A leucine on a strand of the target lay in the middle of this binding site, with a short stretch of helix and a phenylalanine near the end of the chain as its neighbors. The target was a POTRA domain-containing protein from a Verrucomicrobiota bacterium, possibly just one domain of it, and the binder was a 122-residue nanobody. All the structures and binding effects described here came from a prediction model, and none was measured at the bench.

Target sequence: MKALGFLGLFFIMNGSPLFAGPLQFAGGDGSSIESAVIIRGAKNEGEGISAEHQYLSSHFGSWFLKRQALINKKGRFYDQMQITDKTGSDRLVYFDITEFFAK

Starting nanobody: EVQLQASGGGLVQAGGSLRLSCAASGSTSSIYYPAWYRQSPGKERELVAKSLGDITNYADSVKGRFTISNDAAKNTVDLQMNSLKPEDTAVYYCNAYIREDDGDEFIAYRVWGQGTQVTVSS

Folding the sequences together gives this model.
Amino acid sequence: MKALGFLGLFFIMNGSPLFAGPLQFAGGDGSSIESAVIIRGAKNEGEGISAEHQYLSSHFGSWFLKRQALINKKGRFYDQMQITDKTGSDRLVYFDITEFFAK
Amino acid sequence: EVQLQASGGGLVQAGGSLRLSCAASGSTSSIYYPAWYRQSPGKERELVAKSLGDITNYADSVKGRFTISNDAAKNTVDLQMNSLKPEDTAVYYCNAYIREDDGDEFIAYRVWGQGTQVTVSS
């Protein structure tokens, strides 16, 4: 648990969570389609894209998007994000966006 | 190689209309999931209209006034904007996903058009 920097710092015992936008990251580390980061709880594309950017910033620091692709595979939709990370290395990060893309 | 080019911006009086057009040039690849975004000074770029096959999503602020459409004959994605308000003043951007095969499973790359300025005066 990231106690200080986490909005969940407002752990109210048995109370409602203070943060009412329950965006969640599930799945894997995003290194492949099979390990895609699953974005859950986004109500629309704006929230979903913000979650992708938040994930990228928190895991890779400063980053630069080089290219974005949409993948449709077996009824699911993925964002393939080609980024340059803070070290200057390129990488692909995969997000499963099925829950919000079709909305 | 497919390229997008946006046009149709300009100055218009409140209550007026404009039609924005985003032309795809290059191979015969289809425009896939076309969308229009806009960005006002000091704000983040926001979705205006998006087409997902039979489903069309609009920002609440433009519902009933704006219509996104494809024109297959011209290979364009258009945004018809009616009943314009000063709040619609922004740079408008189009994008689409461009795919190079016809399979049920695919990869499609996002391509952006350059922005076109829309200014609505009161």

Residues are numbered sequentially along each chain, without an antibody scheme. That leucine was the target's L70, and the nanobody's CDR3 ran alongside its strand, pairing backbone to backbone with Q68, L70 and N72. Elsewhere, the nanobody's Y37 and K50 held the target's E45, while CDR1 and CDR2 rested against its F101. Each step made one or more swaps in the parent, the best design up to that point.

The first step, A108I in CDR3, was computed to be strongly unfavorable. The alanine had formed a backbone hydrogen bond with the target's L70, and with isoleucine the model could no longer place the nanobody reliably. A bulky, branched side chain may have kept the two backbones apart.

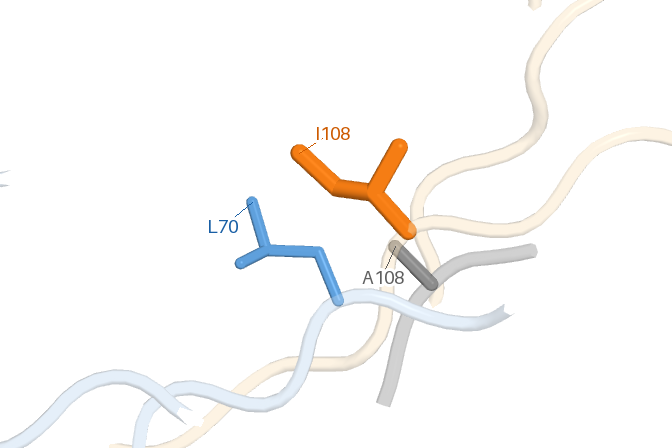
A108I beside the target's L70, with the old side chain in gray, the new one in orange and target residues in blue. Dashes in these pictures mark polar contacts in a single prediction; some don't hold up in repeat predictions, and the text doesn't count them.

E105R, also in CDR3, left predicted affinity essentially unchanged. The glutamate had rested against the target's K73, whereas the arginine leaned on I71. Charge apparently mattered little here in this pose, and the parent was kept.

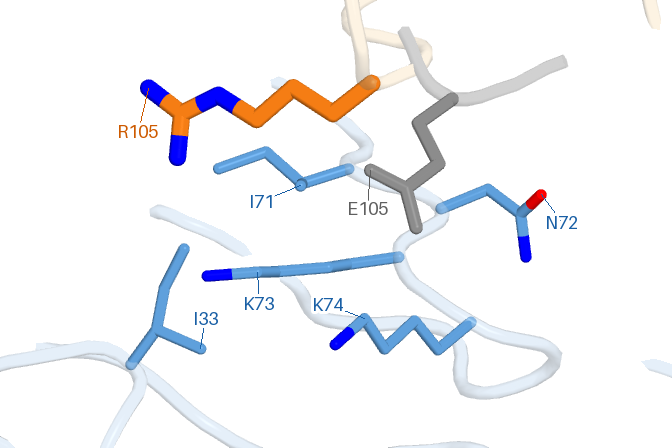
E105R with the target's I33 and I71 through K74.

Pairing I55P in CDR2 with Y97R in CDR3 gave a design that was inferior by the score. Position 55 had no lasting contact with either side chain. The arginine still touched the target's L70, as the tyrosine had, but the nanobody's Y37 lost its hydrogen bond to E45. A charge beside leucine or a stiffened CDR2 could each have been responsible.

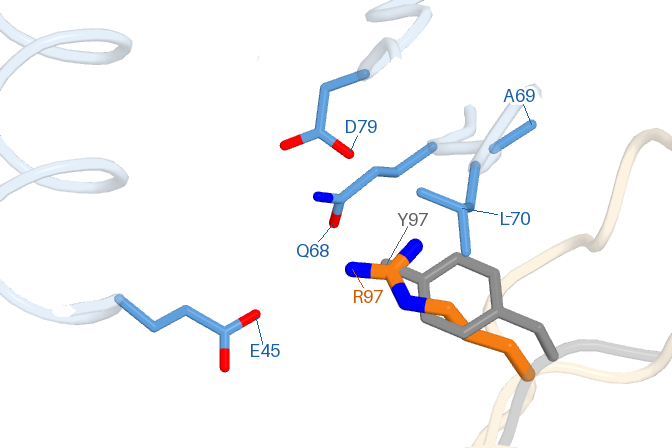
Y97R with the target's E45, Q68, A69, L70 and D79.

I55V alone made no real difference to the score. Neither isoleucine nor the slightly smaller valine stayed in touch with the target, so there was little to gain or lose.

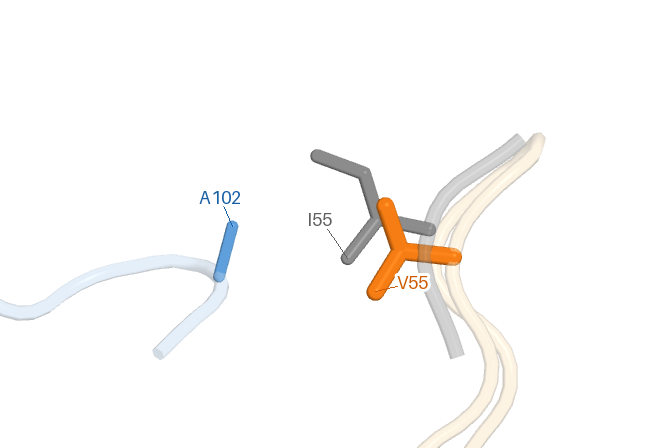
I55V and the target's A102.

With Y97P, predicted affinity decreased sharply. The tyrosine's contact with the target's L70 was gone, and no convincing complex emerged. Proline lacks a backbone NH and restricts the chain, which may have distorted the base of CDR3.

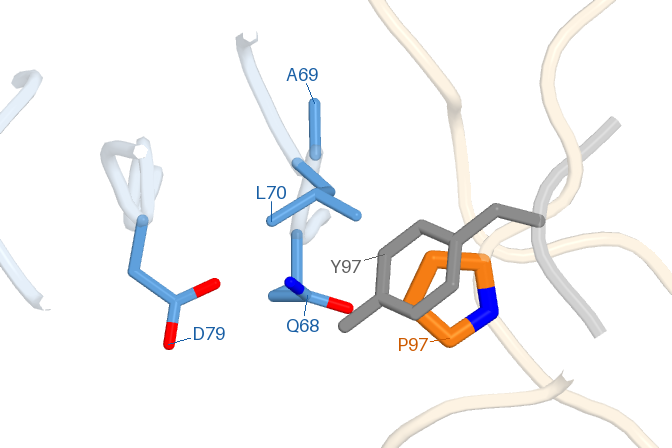
Y97P with the target's Q68, A69, L70 and D79.

Y97L was expected to enhance affinity, and it became the new parent. Where tyrosine had touched only the target's L70, leucine nestled against Q68, A69 and L70, and the whole nanobody shifted. In CDR1, Y32 gained contact with the target's L70 and F101, while Y33 left L70 and hydrogen bonded to E45. The nanobody's Y37 and K50 both let go of E45. A compact hydrophobic side chain seems to have allowed a better seat on the strand, even at the cost of a salt bridge.

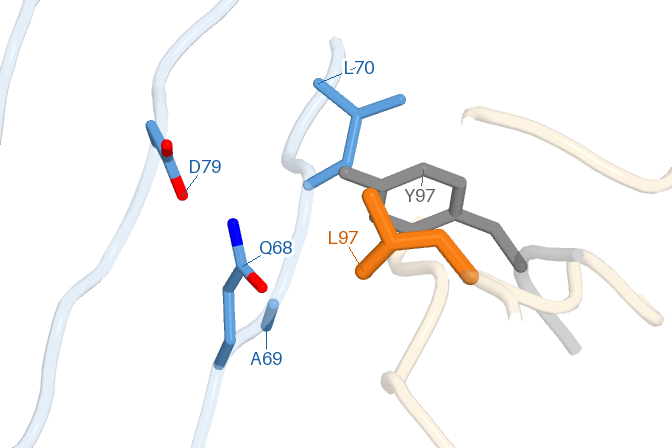
Y97L with the target's Q68, A69, L70 and D79.

Next, Y109P in CDR3 was computed to be favorable and was carried forward. The tyrosine had lain against the target's A69, while the proline only grazed Q68 and A69, so the contacts did not explain the gain. Position 109 sat between A108 and R110, which both paired with the target's backbone, and proline may have held that stretch in a suitable shape.

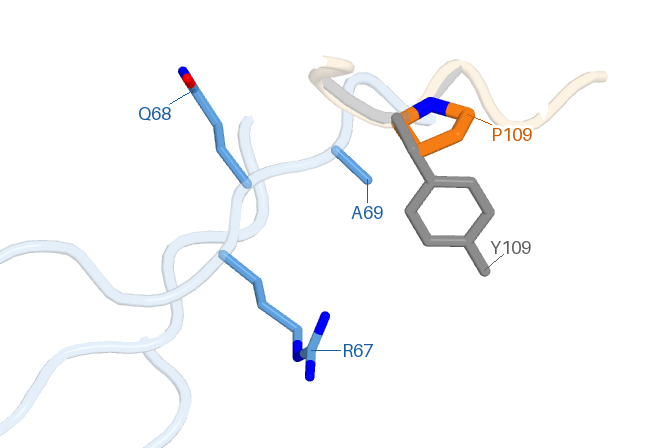
Y109P with the target's R67, Q68 and A69.

The CDR3 swaps E105I and F106I together were expected to reduce affinity greatly. In the parent, E105 touched the target's N72 and K73 and hydrogen bonded to the backbone of K74. F106 lay across L70, N72 and F77, and its backbone paired with N72. The double variant had no dependable binding mode, and this step could not apportion the blame.

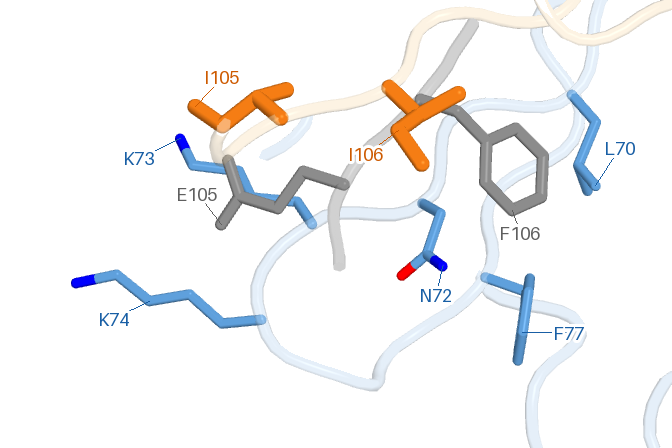
E105I and F106I with the target's L70, N72, K73, K74 and F77.

N57K in CDR2 combined with F106I was far inferior by the score. N57 had no persistent contact in this parent, while F106 was closely engaged with the target's strand. Again the model failed to settle on a pose.

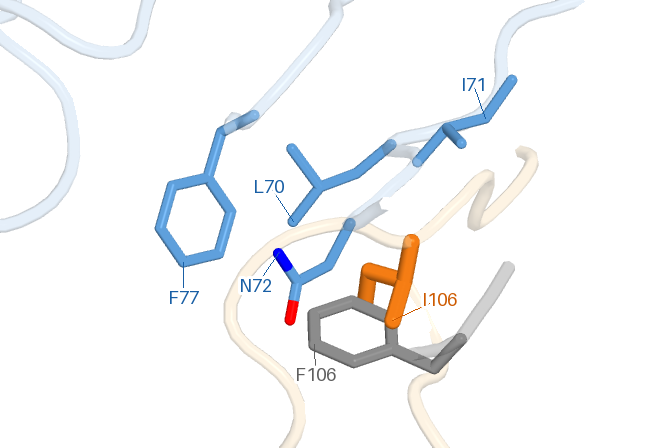
F106I, with the variant laid onto the earlier design's pose, beside the target's L70, I71, N72 and F77.

F106I on its own was also computed to be strongly unfavorable. This single swap was enough to leave the complex uncertain. Isoleucine is hydrophobic too, but it is shorter and branches close to the backbone, so it probably could not cover the target's L70, N72 and F77 as the flat ring had.

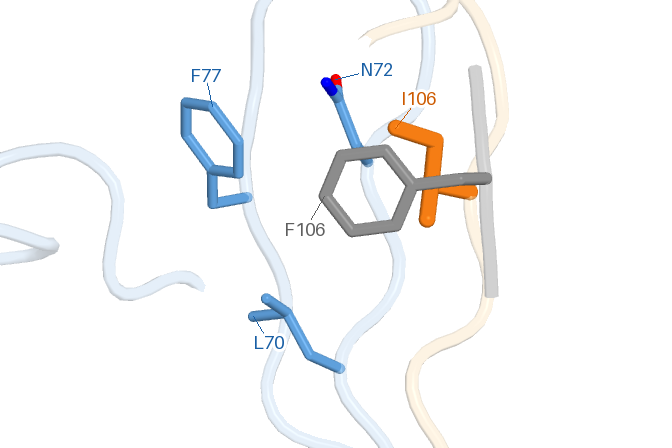
F106I with the target's L70, N72 and F77.

When P34A in CDR1 accompanied F106I, predicted affinity decreased steeply. P34 had made no regular contact with the target, and the variant found no reliable placement. Since losing the F106 ring already did that, little could be learned about the alanine.

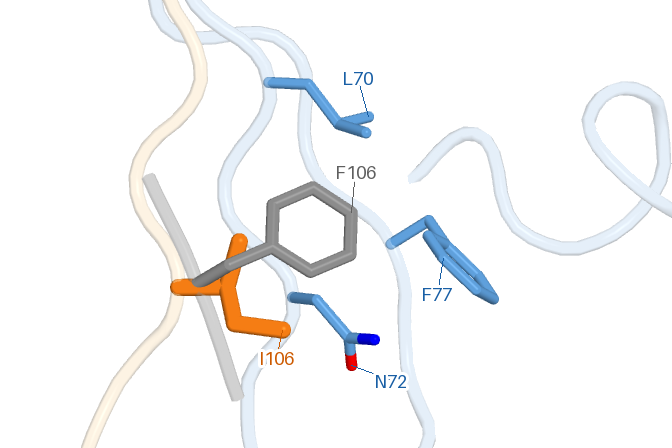
F106I, from the variant also carrying P34A, with the target's L70, N72 and F77.

E105I alone was expected to reduce affinity substantially. The isoleucine merely brushed the target's N72, K73 and K74, the hydrogen bond to the K74 backbone disappeared, and the nanobody's L97 lost touch with L70. This polar end of the strand seemed to suit a long, polar side chain. That would also fit the tolerance for arginine, although arginine was tried in the earlier pose.

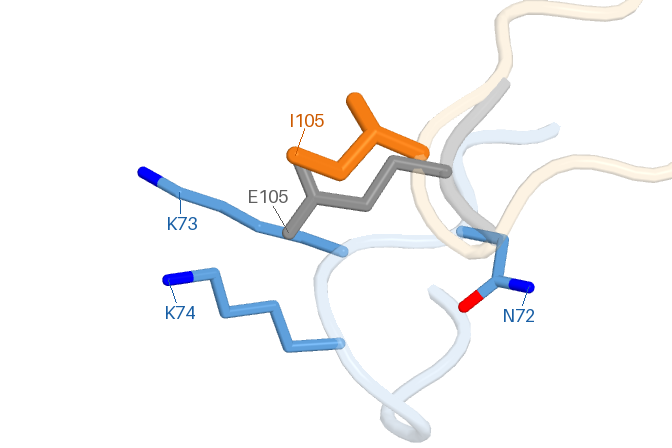
E105I with the target's N72, K73 and K74.

L52F in CDR2 together with F106I scored far below the parent. L52 had sat against the target's helix at E45, G46 and I49, but the variant could not be docked with any certainty. A new ring in CDR2 did not make up for the one removed from CDR3.

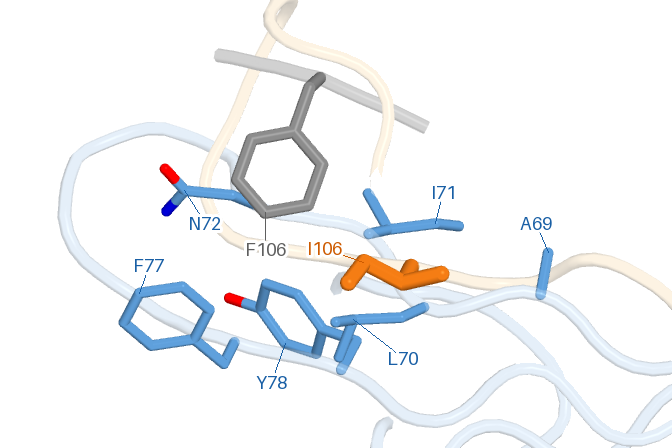
F106I, with the variant laid onto the earlier design's pose, beside the target's A69 through N72, F77 and Y78.

L97Y, which restored the original tyrosine, was computed to be highly unfavorable. Like leucine, it touched the target's Q68, A69 and L70, and it even added a hydrogen bond to Q68. However, the nanobody's Y33 lost contact with the target's I49. The larger ring may have pushed CDR1 away from the helix, a reminder that an extra hydrogen bond need not improve the overall fit.

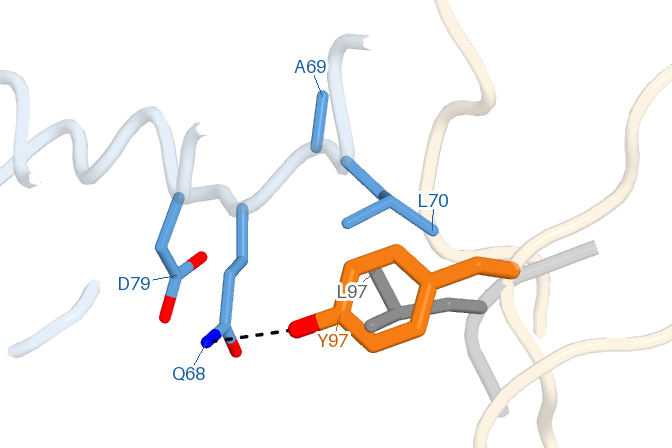
L97Y with the target's Q68, A69, L70 and D79.

Predicted affinity decreased markedly with G53D in CDR2 plus F106I. The backbone of G53 had hydrogen bonded to the target's E45, and the variant gave no trustworthy pose. Aspartate might have been repelled by that glutamate, but F106I was sufficient to account for the result.

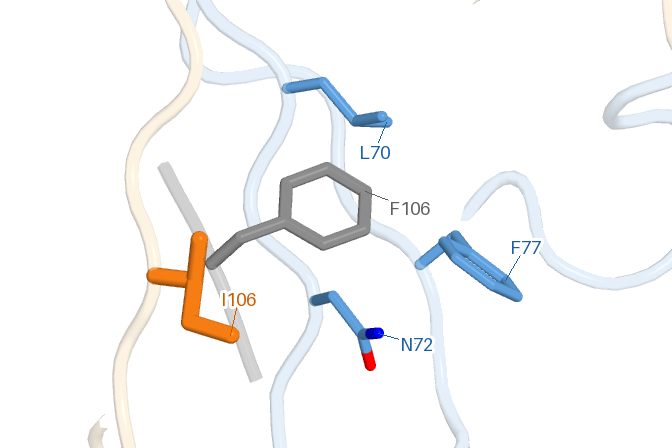
F106I, from the variant also carrying G53D, with the target's L70, N72 and F77.

L52F with the CDR3 swap I107V was about level with the parent by the score. Phenylalanine covered the same target residues as leucine, E45, G46 and I49, and valine kept the isoleucine's contact with I71. The nanobody's L97 slipped off L70 and its E105 off N72. Both positions appeared to tolerate a change in hydrophobic size, at least in combination, but the swaps were not kept.

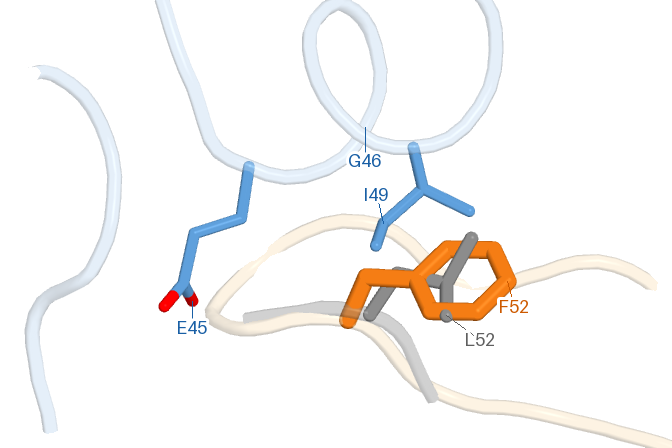
L52F, with the old binder laid onto the new pose, beside the target's E45, G46 and I49.

Y33D in CDR1 with N57K in CDR2 was expected to enhance affinity, and the pair entered the parent. The contacts offered no explanation. Y33 had hydrogen bonded to the target's E45 and rested on E45, I49 and F101, whereas aspartate placed a negative charge near that glutamate. Position 57 made no lasting contact before or after, and the nanobody's E105 lost its touch on N72. Neither swap was tried alone, so neither could be given the credit.

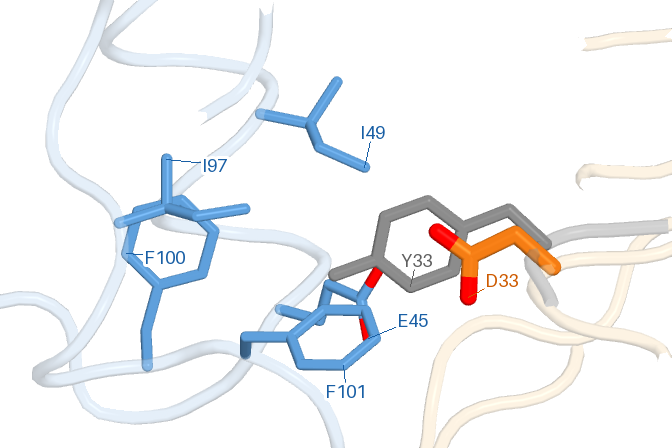
Y33D with the target's E45, I49, I97, F100 and F101.

G53P was computed to be unfavorable. Glycine's backbone hydrogen bond to the target's E45 gave way to simple contact, as would be expected if the bond relied on the NH that proline lacks. Within CDR2, D54 also replaced I55 against the target's N44. The parent stayed.

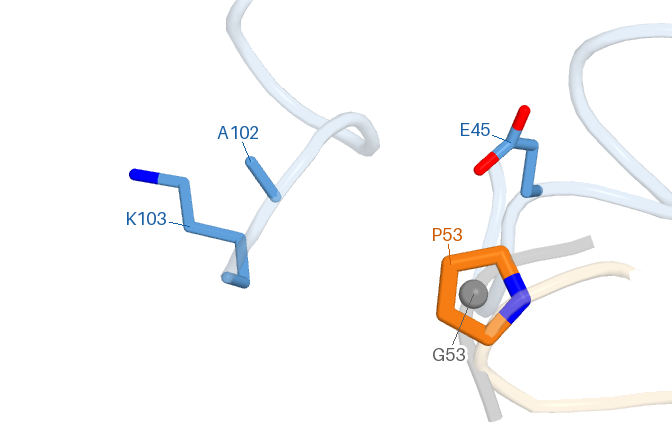
G53P with the target's E45, A102 and K103.

The best design overall carried Y33D, N57K, Y97L and Y109P. It was far superior to the start by the score, and its interface was modelled with confidence.

Final nanobody: EVQLQASGGGLVQAGGSLRLSCAASGSTSSIYDPAWYRQSPGKERELVAKSLGDITKYADSVKGRFTISNDAAKNTVDLQMNSLKPEDTAVYYCNALIREDDGDEFIAPRVWGQGTQVTVSS

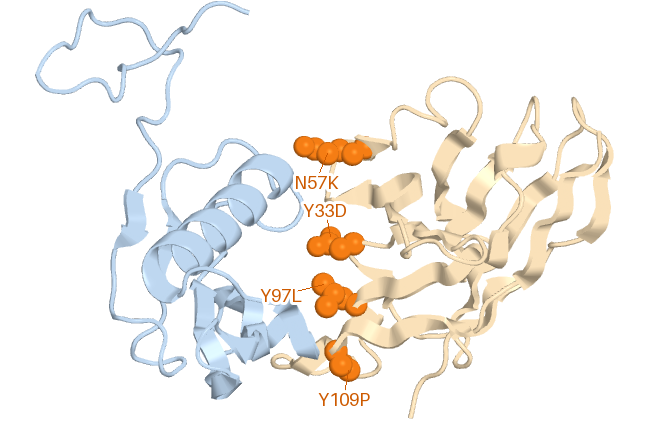
The final complex, with the target in pale blue, the nanobody in pale orange and the side chains that differ from the start as orange spheres.

Above all, the predictions favored a CDR3 that paired with the target's strand, through the backbones of F106, A108 and R110. Along it, they favored an aromatic ring at nanobody position 106 over the target's L70 and F77, a small residue at 108, and a compact hydrophobic one at 97. A long polar side chain suited 105, a hydrophobic one at 107 met the target's I71, and proline suited 109.

Away from the strand, the preferred design placed Y32 on the target's L70 and F101, a hydrophobic residue at 52 on the helix, and glycine at 53 to bond with E45. D33 and K57 were supported only as a pair. The things to avoid, according to the model, were isoleucine at 105, 106 or 108, proline at 53 or 97, and a return to tyrosine at 97.